A tryptophan on one strand of our target is approached by both helices of a 70-residue minibinder. The target is TsaE, a tRNA threonylcarbamoyladenosine biosynthesis protein from the Parcubacteria group.

Here is its sequence: MEYLTNSAEGTKTAAKKIIIKLLKRPHQGALVLVLVGELGAGKTTFVQGLAKTLGVKEKILSPTFVIQKRFMIYDLRFKNKFKNLYHLDCYRIENAKNLAGLGLEEILKDKKNLVVIEWAERVANILPADTVWLNFQHKGGDKRKITI

And here is the starting binder: SELERRAAQLREAAWNFGQASIEFMQATRRVKARLDGGERLRRKRRRFLEANRRFYQALDRYLRAFARSQ

Predicted structure:
């Protein structure tokens, strides 16, 4: 599946379409999305669109200095399946001590969690087998390509 | 299944890339701190670039398998 977008609003719309489709997939623990792509490829905008769809009340910012953020899910369509949105940026994880401080294994086991991870290669060894990987590409100007 | 096999290969490639990334970053810091010359840094950079290439190859194969499994 490929989504070609020409604006931030288009990328947020793609996020809505993707999460609605992924709700139909069976999963054992958390629903885990890994966002792959360079800075500026639309990953943060995608998470903003996802959070809006889920009824998250807080503003979504890039987690550059914060490794992990947790948000409550309030949208009536989703709240019966998911309670929390976790947004992780693993860029700064360099050793087992950094990783141990996140409680990530417990988060990943809980089927009421929706987990979005950037830079997941740093934690790839603990990701569930049913993790969904998305590729984000900058296509010049405001154009982006999301592959799932 | 093919999707499960590609997902496992992708996770392994991602882990290898993550480790190479950490080692390259550490080697860069050592040169900046004047603890090393440059030979280790060049070696870690080559491994990082190779691991990066293999990761994106595994990602492409996974995404194609995912599309087929819809």
């Amino acid at each position: 599946m490929e989504y070609l977008t020409n604006s931030a609003e288009g990328t947020k719309t793609a996020a809505k379409k993707i999460i609605i489709k992924l709700l139909k997939r069976p999963h054992q623990g958390a629903l885990v999305l890994v966002l792959v792509g360079e800075l500026g490829a639309g990953k943060t905008t995608f998470v903003q669109g996802l959070a809006k769809t889920l009824g998250v009340k807080e503003k979504i910012l890039s987690p550059t200095f914060v490794i992990q953020k947790r948000f409550m899910i309030y949208d009536l369509r989703f709240k019966n399946k998911f309670k929390n949105l976790y947004h992780l940026d693993c860029y700064r994880i360099e050793n087992a001590k950094n990783l141990a401080g996140l409680g990530l294994e417990e988060i990943l086991k809980d089927k009421k969690n929706l987990v979005v991870i950037e830079w997941a290669e740093r934690v790839a060894n603990i990701l569930p087998a049913d993790t969904v990987w998305l590729n984000f590409q900058h296509k010049g100007g405001d154009k982006r390509k999301i592959t799932i | 299944s093919e999707l499960e096999r590609r997902a496992a290969q992708l996770r392994e490639a991602a882990w290898n890339f993550g480790q190479a990334s950490i080692e390259f970053m550490q080697a860069t810091r050592r040169v900046k701190a004047r603890l090393d010359g440059g030979e280790r840094l060049r070696r870690k950079r080559r491994r990082f670039l190779e691991a990066n290439r293999r990761f994106y190859q595994a990602l492409d194969r996974y995404l194609r398998a995912f599309a087929r499994s819809q």

That tryptophan is the target's W133, and the binder's L10, A14, F55 and Y62 gather around it. Every structure and effect on binding I describe comes from computation, with no experiment behind it. Each candidate is built from the incumbent, the best design so far, and judged against it.

Under F55S and L59I, predicted affinity moves sharply downward. On the binder's second helix, F55 and L59 both rest against target V36, reaching W133 and N135 respectively. The candidate cannot be placed reliably, so my explanation is an inference: serine gives up a broad nonpolar surface, and isoleucine may fit differently from leucine.

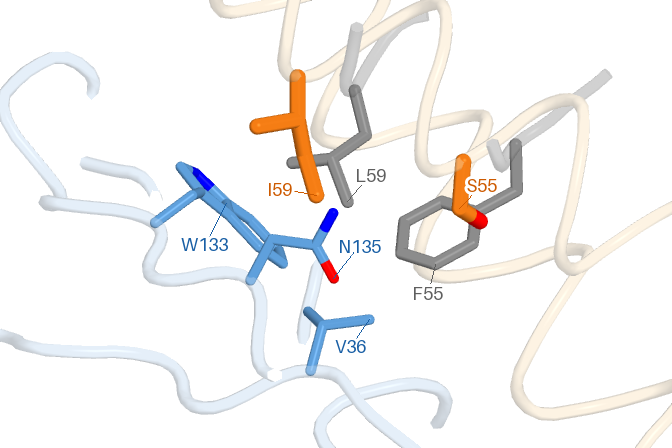
F55S and L59I beside target V36, W133 and N135, with old side chains gray, new ones orange and target residues blue. Each close-up shows one of several predicted models, with close polar atoms joined by dashes; the text goes by what most predictions agree on, which may be fewer bonds.

In silico, G18N with M25D should greatly lower affinity. On the first helix, G18 just grazes target E121 and R122, while M25 lies against target E94. No dependable pose emerges. Asparagine may need room that glycine does not, and aspartate could repel the glutamate.

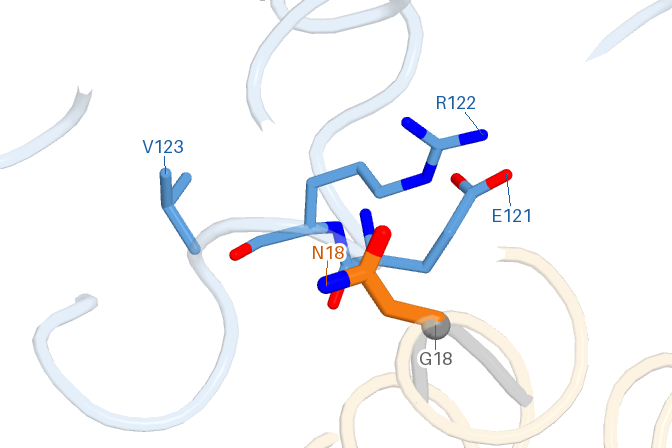
G18N overlaid on the earlier pose, near target E121, R122 and V123.

We score A33R with A67R. Predicted verdict: a heavy loss. Binder A33 has no lasting target contact, and A67 only brushes target M1. These contacts do not explain why the modelled complex becomes uncertain.

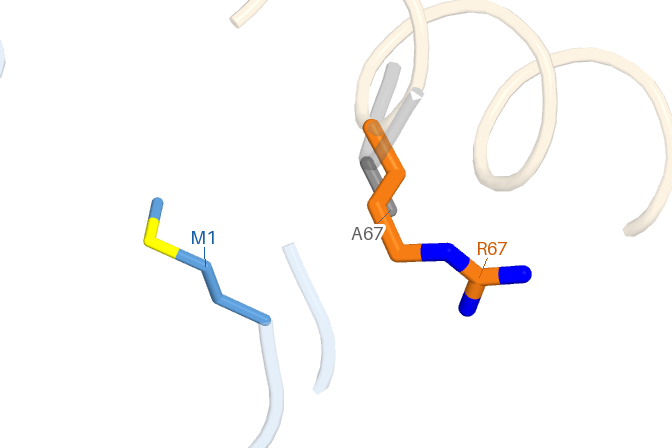
A67R beside target M1.

Versus the incumbent, the candidate with R11W and W15H is predicted to be a much weaker binder. Binder R11 lies along target L127 and A129, and W15 meets target N125. The new arrangement is unresolved, but a rigid ring may be a poor substitute for flexible arginine against that loop.

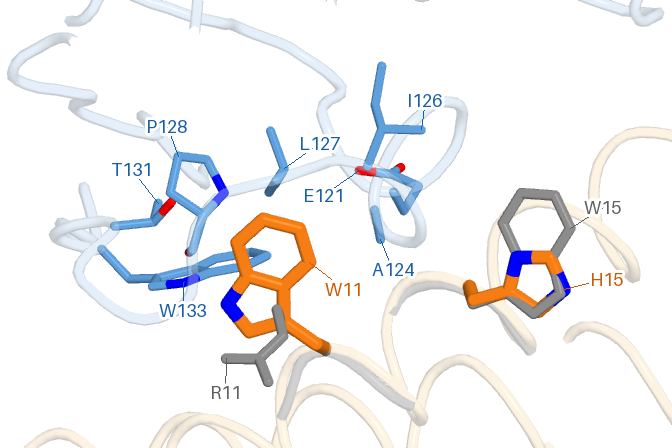
R11W and W15H on the earlier pose, with target residues including E121, L127 and W133.

Under L59Y and L63Q, computed affinity falls steeply. Both leucines face target strands, L59 at V36 and N135, L63 at T147 and I148. Without a trustworthy pose, I can only suggest that tyrosine crowds one patch while polar glutamine covers the other poorly.

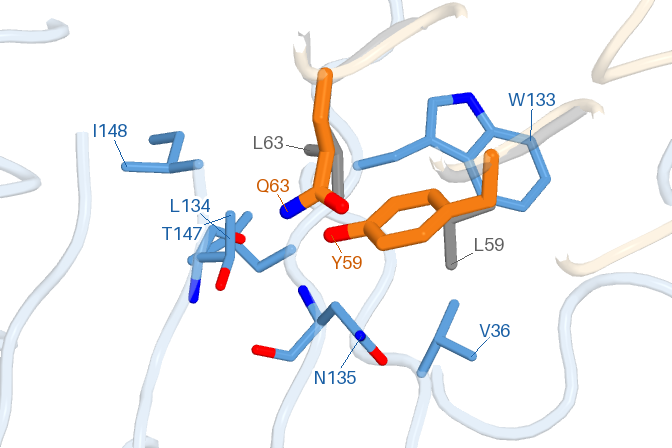
L59Y and L63Q on the earlier pose, near target V36, N135, T147 and I148.

In silico, I22L with L63F should cut affinity substantially. Binder I22 nestles against target E94 and R122, while L63 covers target T147 and I148. Both swaps stay hydrophobic, yet the binder finds no convincing placement, which suggests that branching or size matters at one position or both.

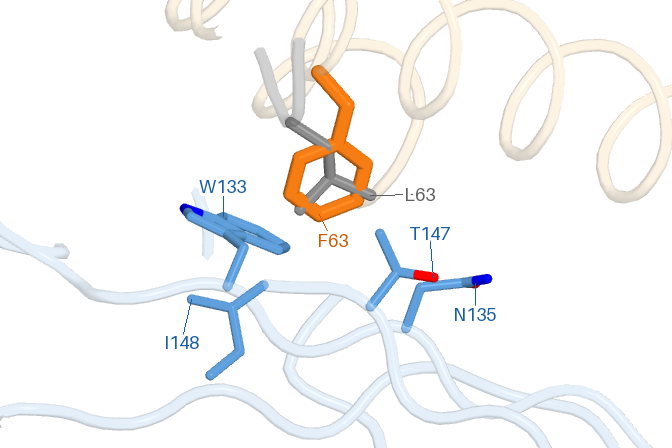
L63F among target W133, N135, T147 and I148.

We score L10Y with L59M. Computed verdict: a large loss. Binder L10 touches target W133, and L59 sits by target V36 and N135. The replacement contacts are unclear. Tyrosine may be too bulky beside the tryptophan, and flexible methionine may cost more to hold still.

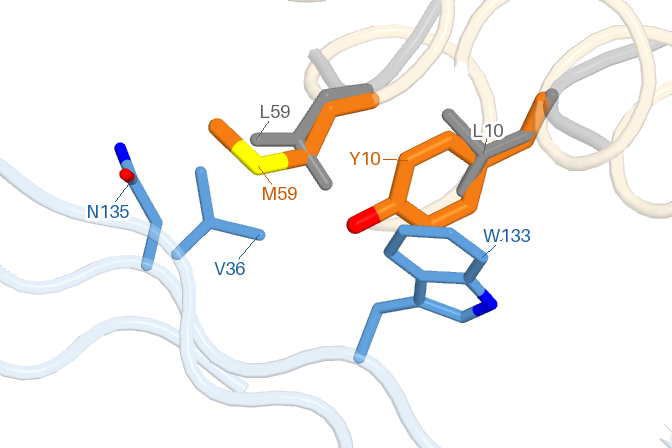
L10Y and L59M on the earlier pose, around target V36, W133 and N135.

Versus the incumbent, the candidate with W15Y and R47E is predicted to be a far stronger binder. Y15 keeps the old contact with target N125, and binder R11 gains a hydrogen bond to the backbone of target A129. Position 47, on the second helix, makes no sustained target contact before or after. Perhaps the smaller ring lets the first helix settle better, though the charge reversal could act indirectly. Neither is tested alone, and both go forward in the new incumbent.

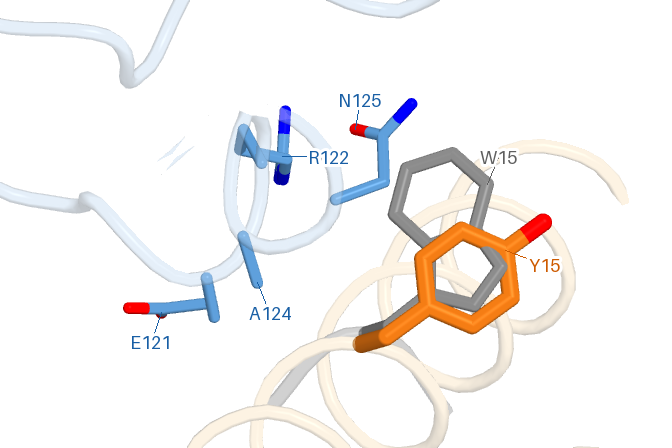
W15Y beside target E121, R122, A124 and N125.

Under S21T and L63F, expected affinity drops a long way. Binder S21 hydrogen-bonds to target R122, and L63 meets target T147 and I148. Threonine keeps the hydroxyl but adds a branch that helices tend to disfavor. L63F has now appeared in two candidates lacking a reliable pose, which makes it a suspect without isolating it.

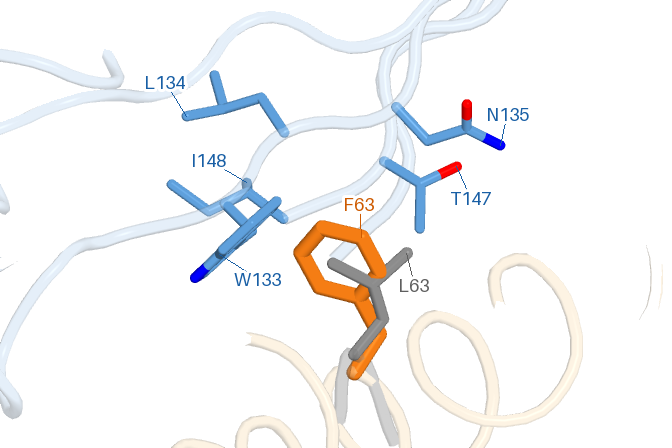
L63F on the earlier pose, near target W133, N135, T147 and I148.

In silico, F55R with L59K should weaken binding severely. The incumbent's F55 and L59 give nonpolar cover to the patch around target V36 and W133. No credible complex emerges with the swaps, plausibly because burying positive charges there costs them their water and offers little in return.

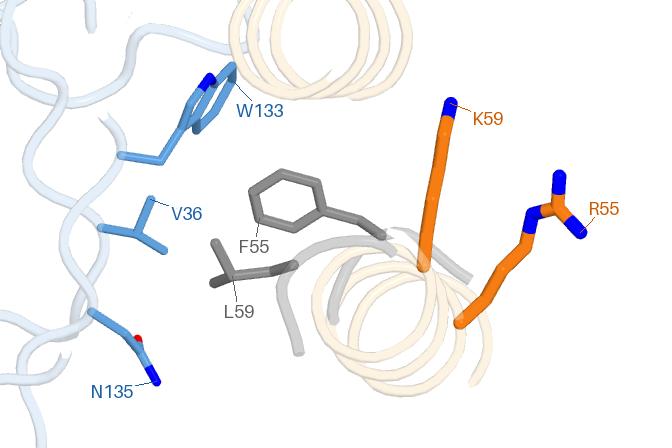
F55R and L59K on the earlier pose, facing target V36, W133 and N135.

We score I22T with Y56E. Predicted verdict: a major loss. Binder I22 leans on target E94 and R122, and Y56 on target V36. The candidate's position is uncertain, but threonine offers less nonpolar surface, and glutamate seems an awkward neighbor for valine.

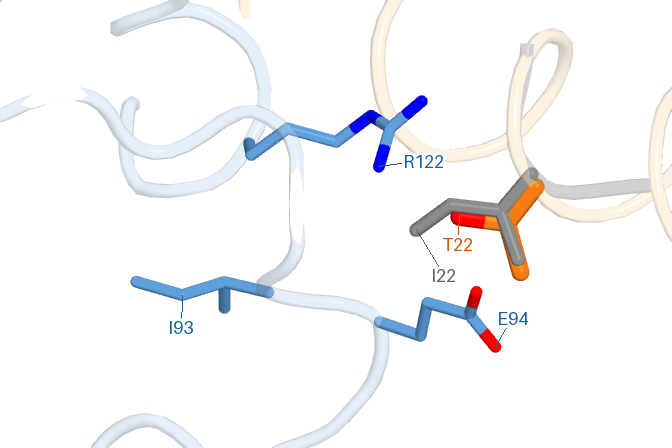
I22T on the earlier pose, beside target I93, E94 and R122.

Versus the incumbent, the candidate with L10H and Y62F is expected to bind much more weakly. Both original residues press against target W133, and Y62 also hydrogen-bonds to the backbone of target T131 and W133. Phenylalanine lacks the hydroxyl for such bonds, while histidine makes a greasy contact more polar. Either could explain the absence of a settled pose.

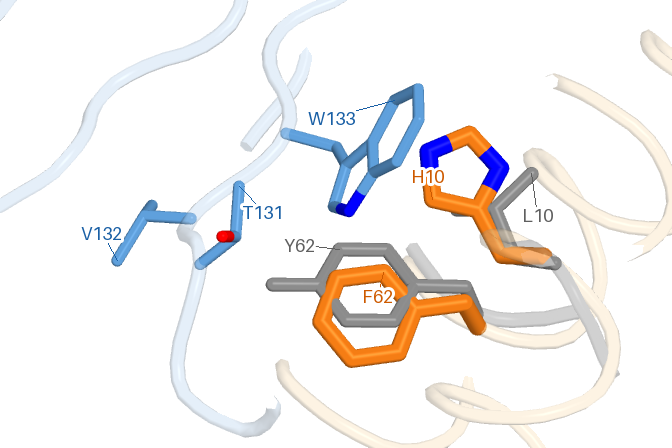
L10H and Y62F on the earlier pose, along target T131, V132 and W133.

Under L3A and R29K, modelled affinity moves far downward. Binder L3 only skims target R25, while R29 forms a salt bridge with target E94. Lysine keeps the charge but has less reach and lacks arginine's forked hydrogen-bonding tip. That may matter, though there is no secure pose to check and L3A could contribute.

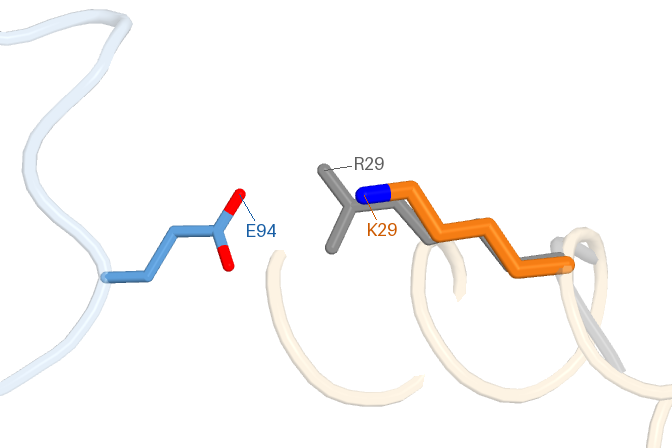
R29K on the earlier pose, opposite target E94.

In silico, F17S with S21H should raise affinity for the target. On the first helix, S17 gives up the contact that F17 makes with target E121, which binder F55 now touches. H21 preserves the hydrogen bond to target R122 and also reaches target W119. Histidine may suit this spot because it offers both a ring surface and polar atoms, although the smaller serine may help by making room. Both swaps join the incumbent.

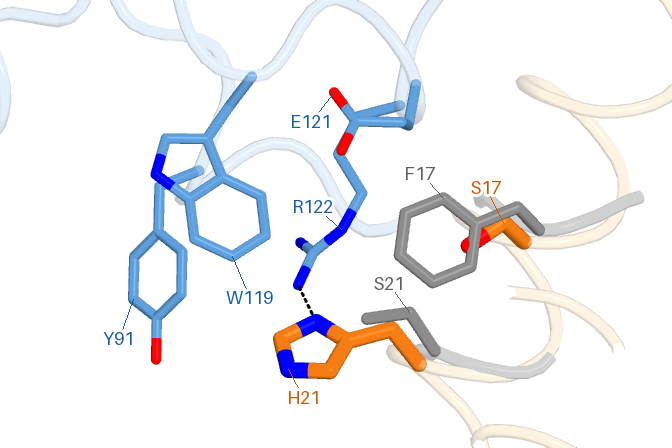
F17S and S21H near target Y91, W119, E121 and R122.

We score Y15L with I22R. Computed verdict: a steep loss. Leucine removes the aromatic ring that meets target N125, and arginine replaces a compact side chain against target E94 and R122. You might expect a salt bridge to E94, but no firm pose supports one, and R122 could repel the added charge.

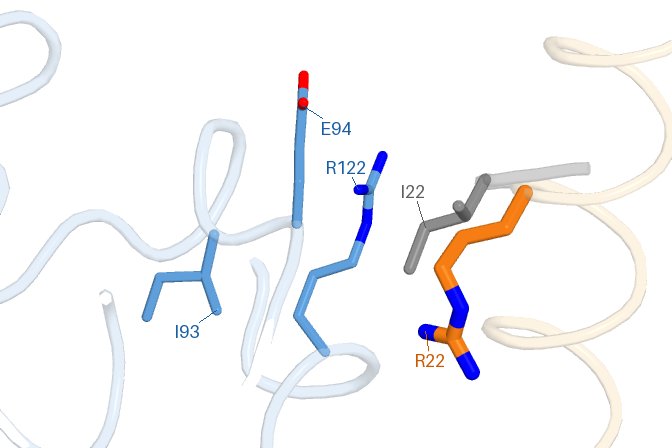
I22R beside target I93, E94 and R122.

Versus the incumbent, the candidate with L10V and F66D is predicted to be weaker by a wide margin. Binder L10 reaches target W133, and F66, near the end of the second helix, sits against target R25, V132 and I148. The complex becomes ill-defined. Valine may fall short of the tryptophan, and aspartate probably cannot replace the ring's packing, even with an arginine nearby.

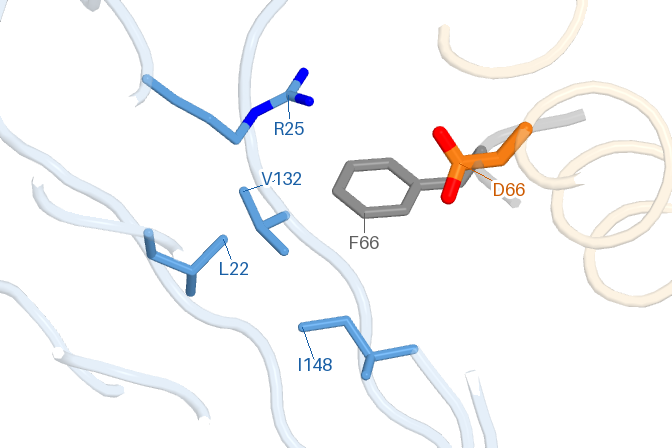
F66D on the earlier pose, among target L22, R25, V132 and I148.

Under H21F and Q26Y, predicted affinity declines sharply. Binder H21 touches target W119 and bonds to target R122, whereas Q26 has no regular target partner. Phenylalanine keeps a ring but cannot make that hydrogen bond. This is a plausible cause, though the pose is unreliable and the added tyrosine may share responsibility.

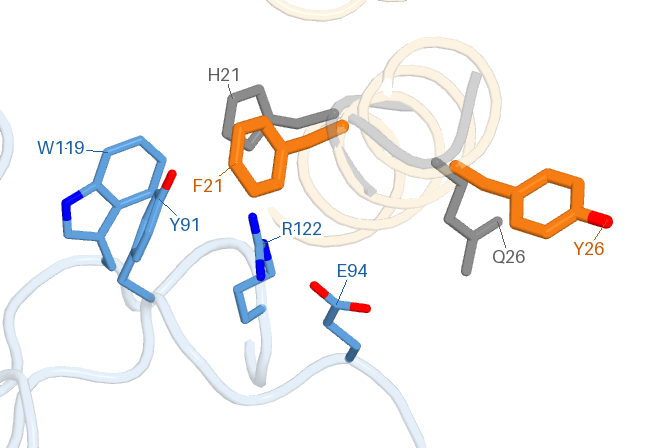
H21F and Q26Y on the earlier pose, near target Y91, E94, W119 and R122.

The best design overall therefore carries W15Y, F17S, S21H and R47E. Its interface is modelled with confidence, and it is predicted to bind far better than the start.

Here is its sequence: SELERRAAQLREAAYNSGQAHIEFMQATRRVKARLDGGERLRRKRREFLEANRRFYQALDRYLRAFARSQ

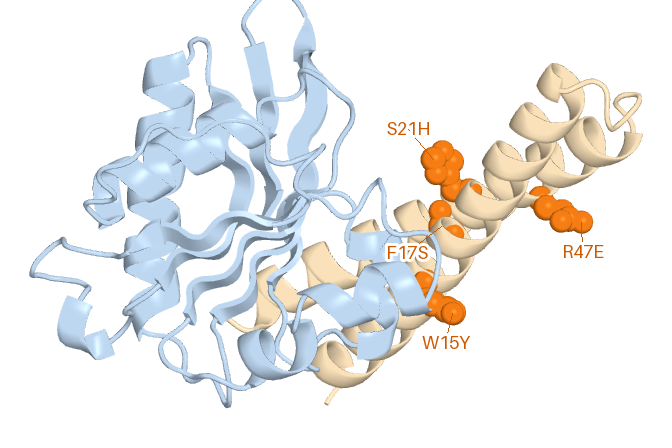
The whole final complex, with the target pale blue, the binder pale orange and the side chains changed from the start as orange spheres.

So what does this target want? The predictions favor closely fitted nonpolar cover over its strands: binder L10, A14, F55 and Y62 around target W133, binder F55, Y56 and L59 over target V36, and binder L63 and F66 by target I148. Tyrosine at binder position 62 also supplies hydrogen bonds to the target's backbone.

Along the first helix, they favor more mixed chemistry. Binder R11 follows the target's loop at A129, Y15 presents a modest aromatic ring to target N125, and H21 combines packing against target W119 with a hydrogen bond to R122. Compact I22 and positively charged R29 on the binder both engage target E94.

They argue against charged or polar replacements in the hydrophobic patch, extra bulk at its leucines, and assuming that a similar side chain will do the same job. Because the swaps all come in pairs, treat each single-position preference as an inference.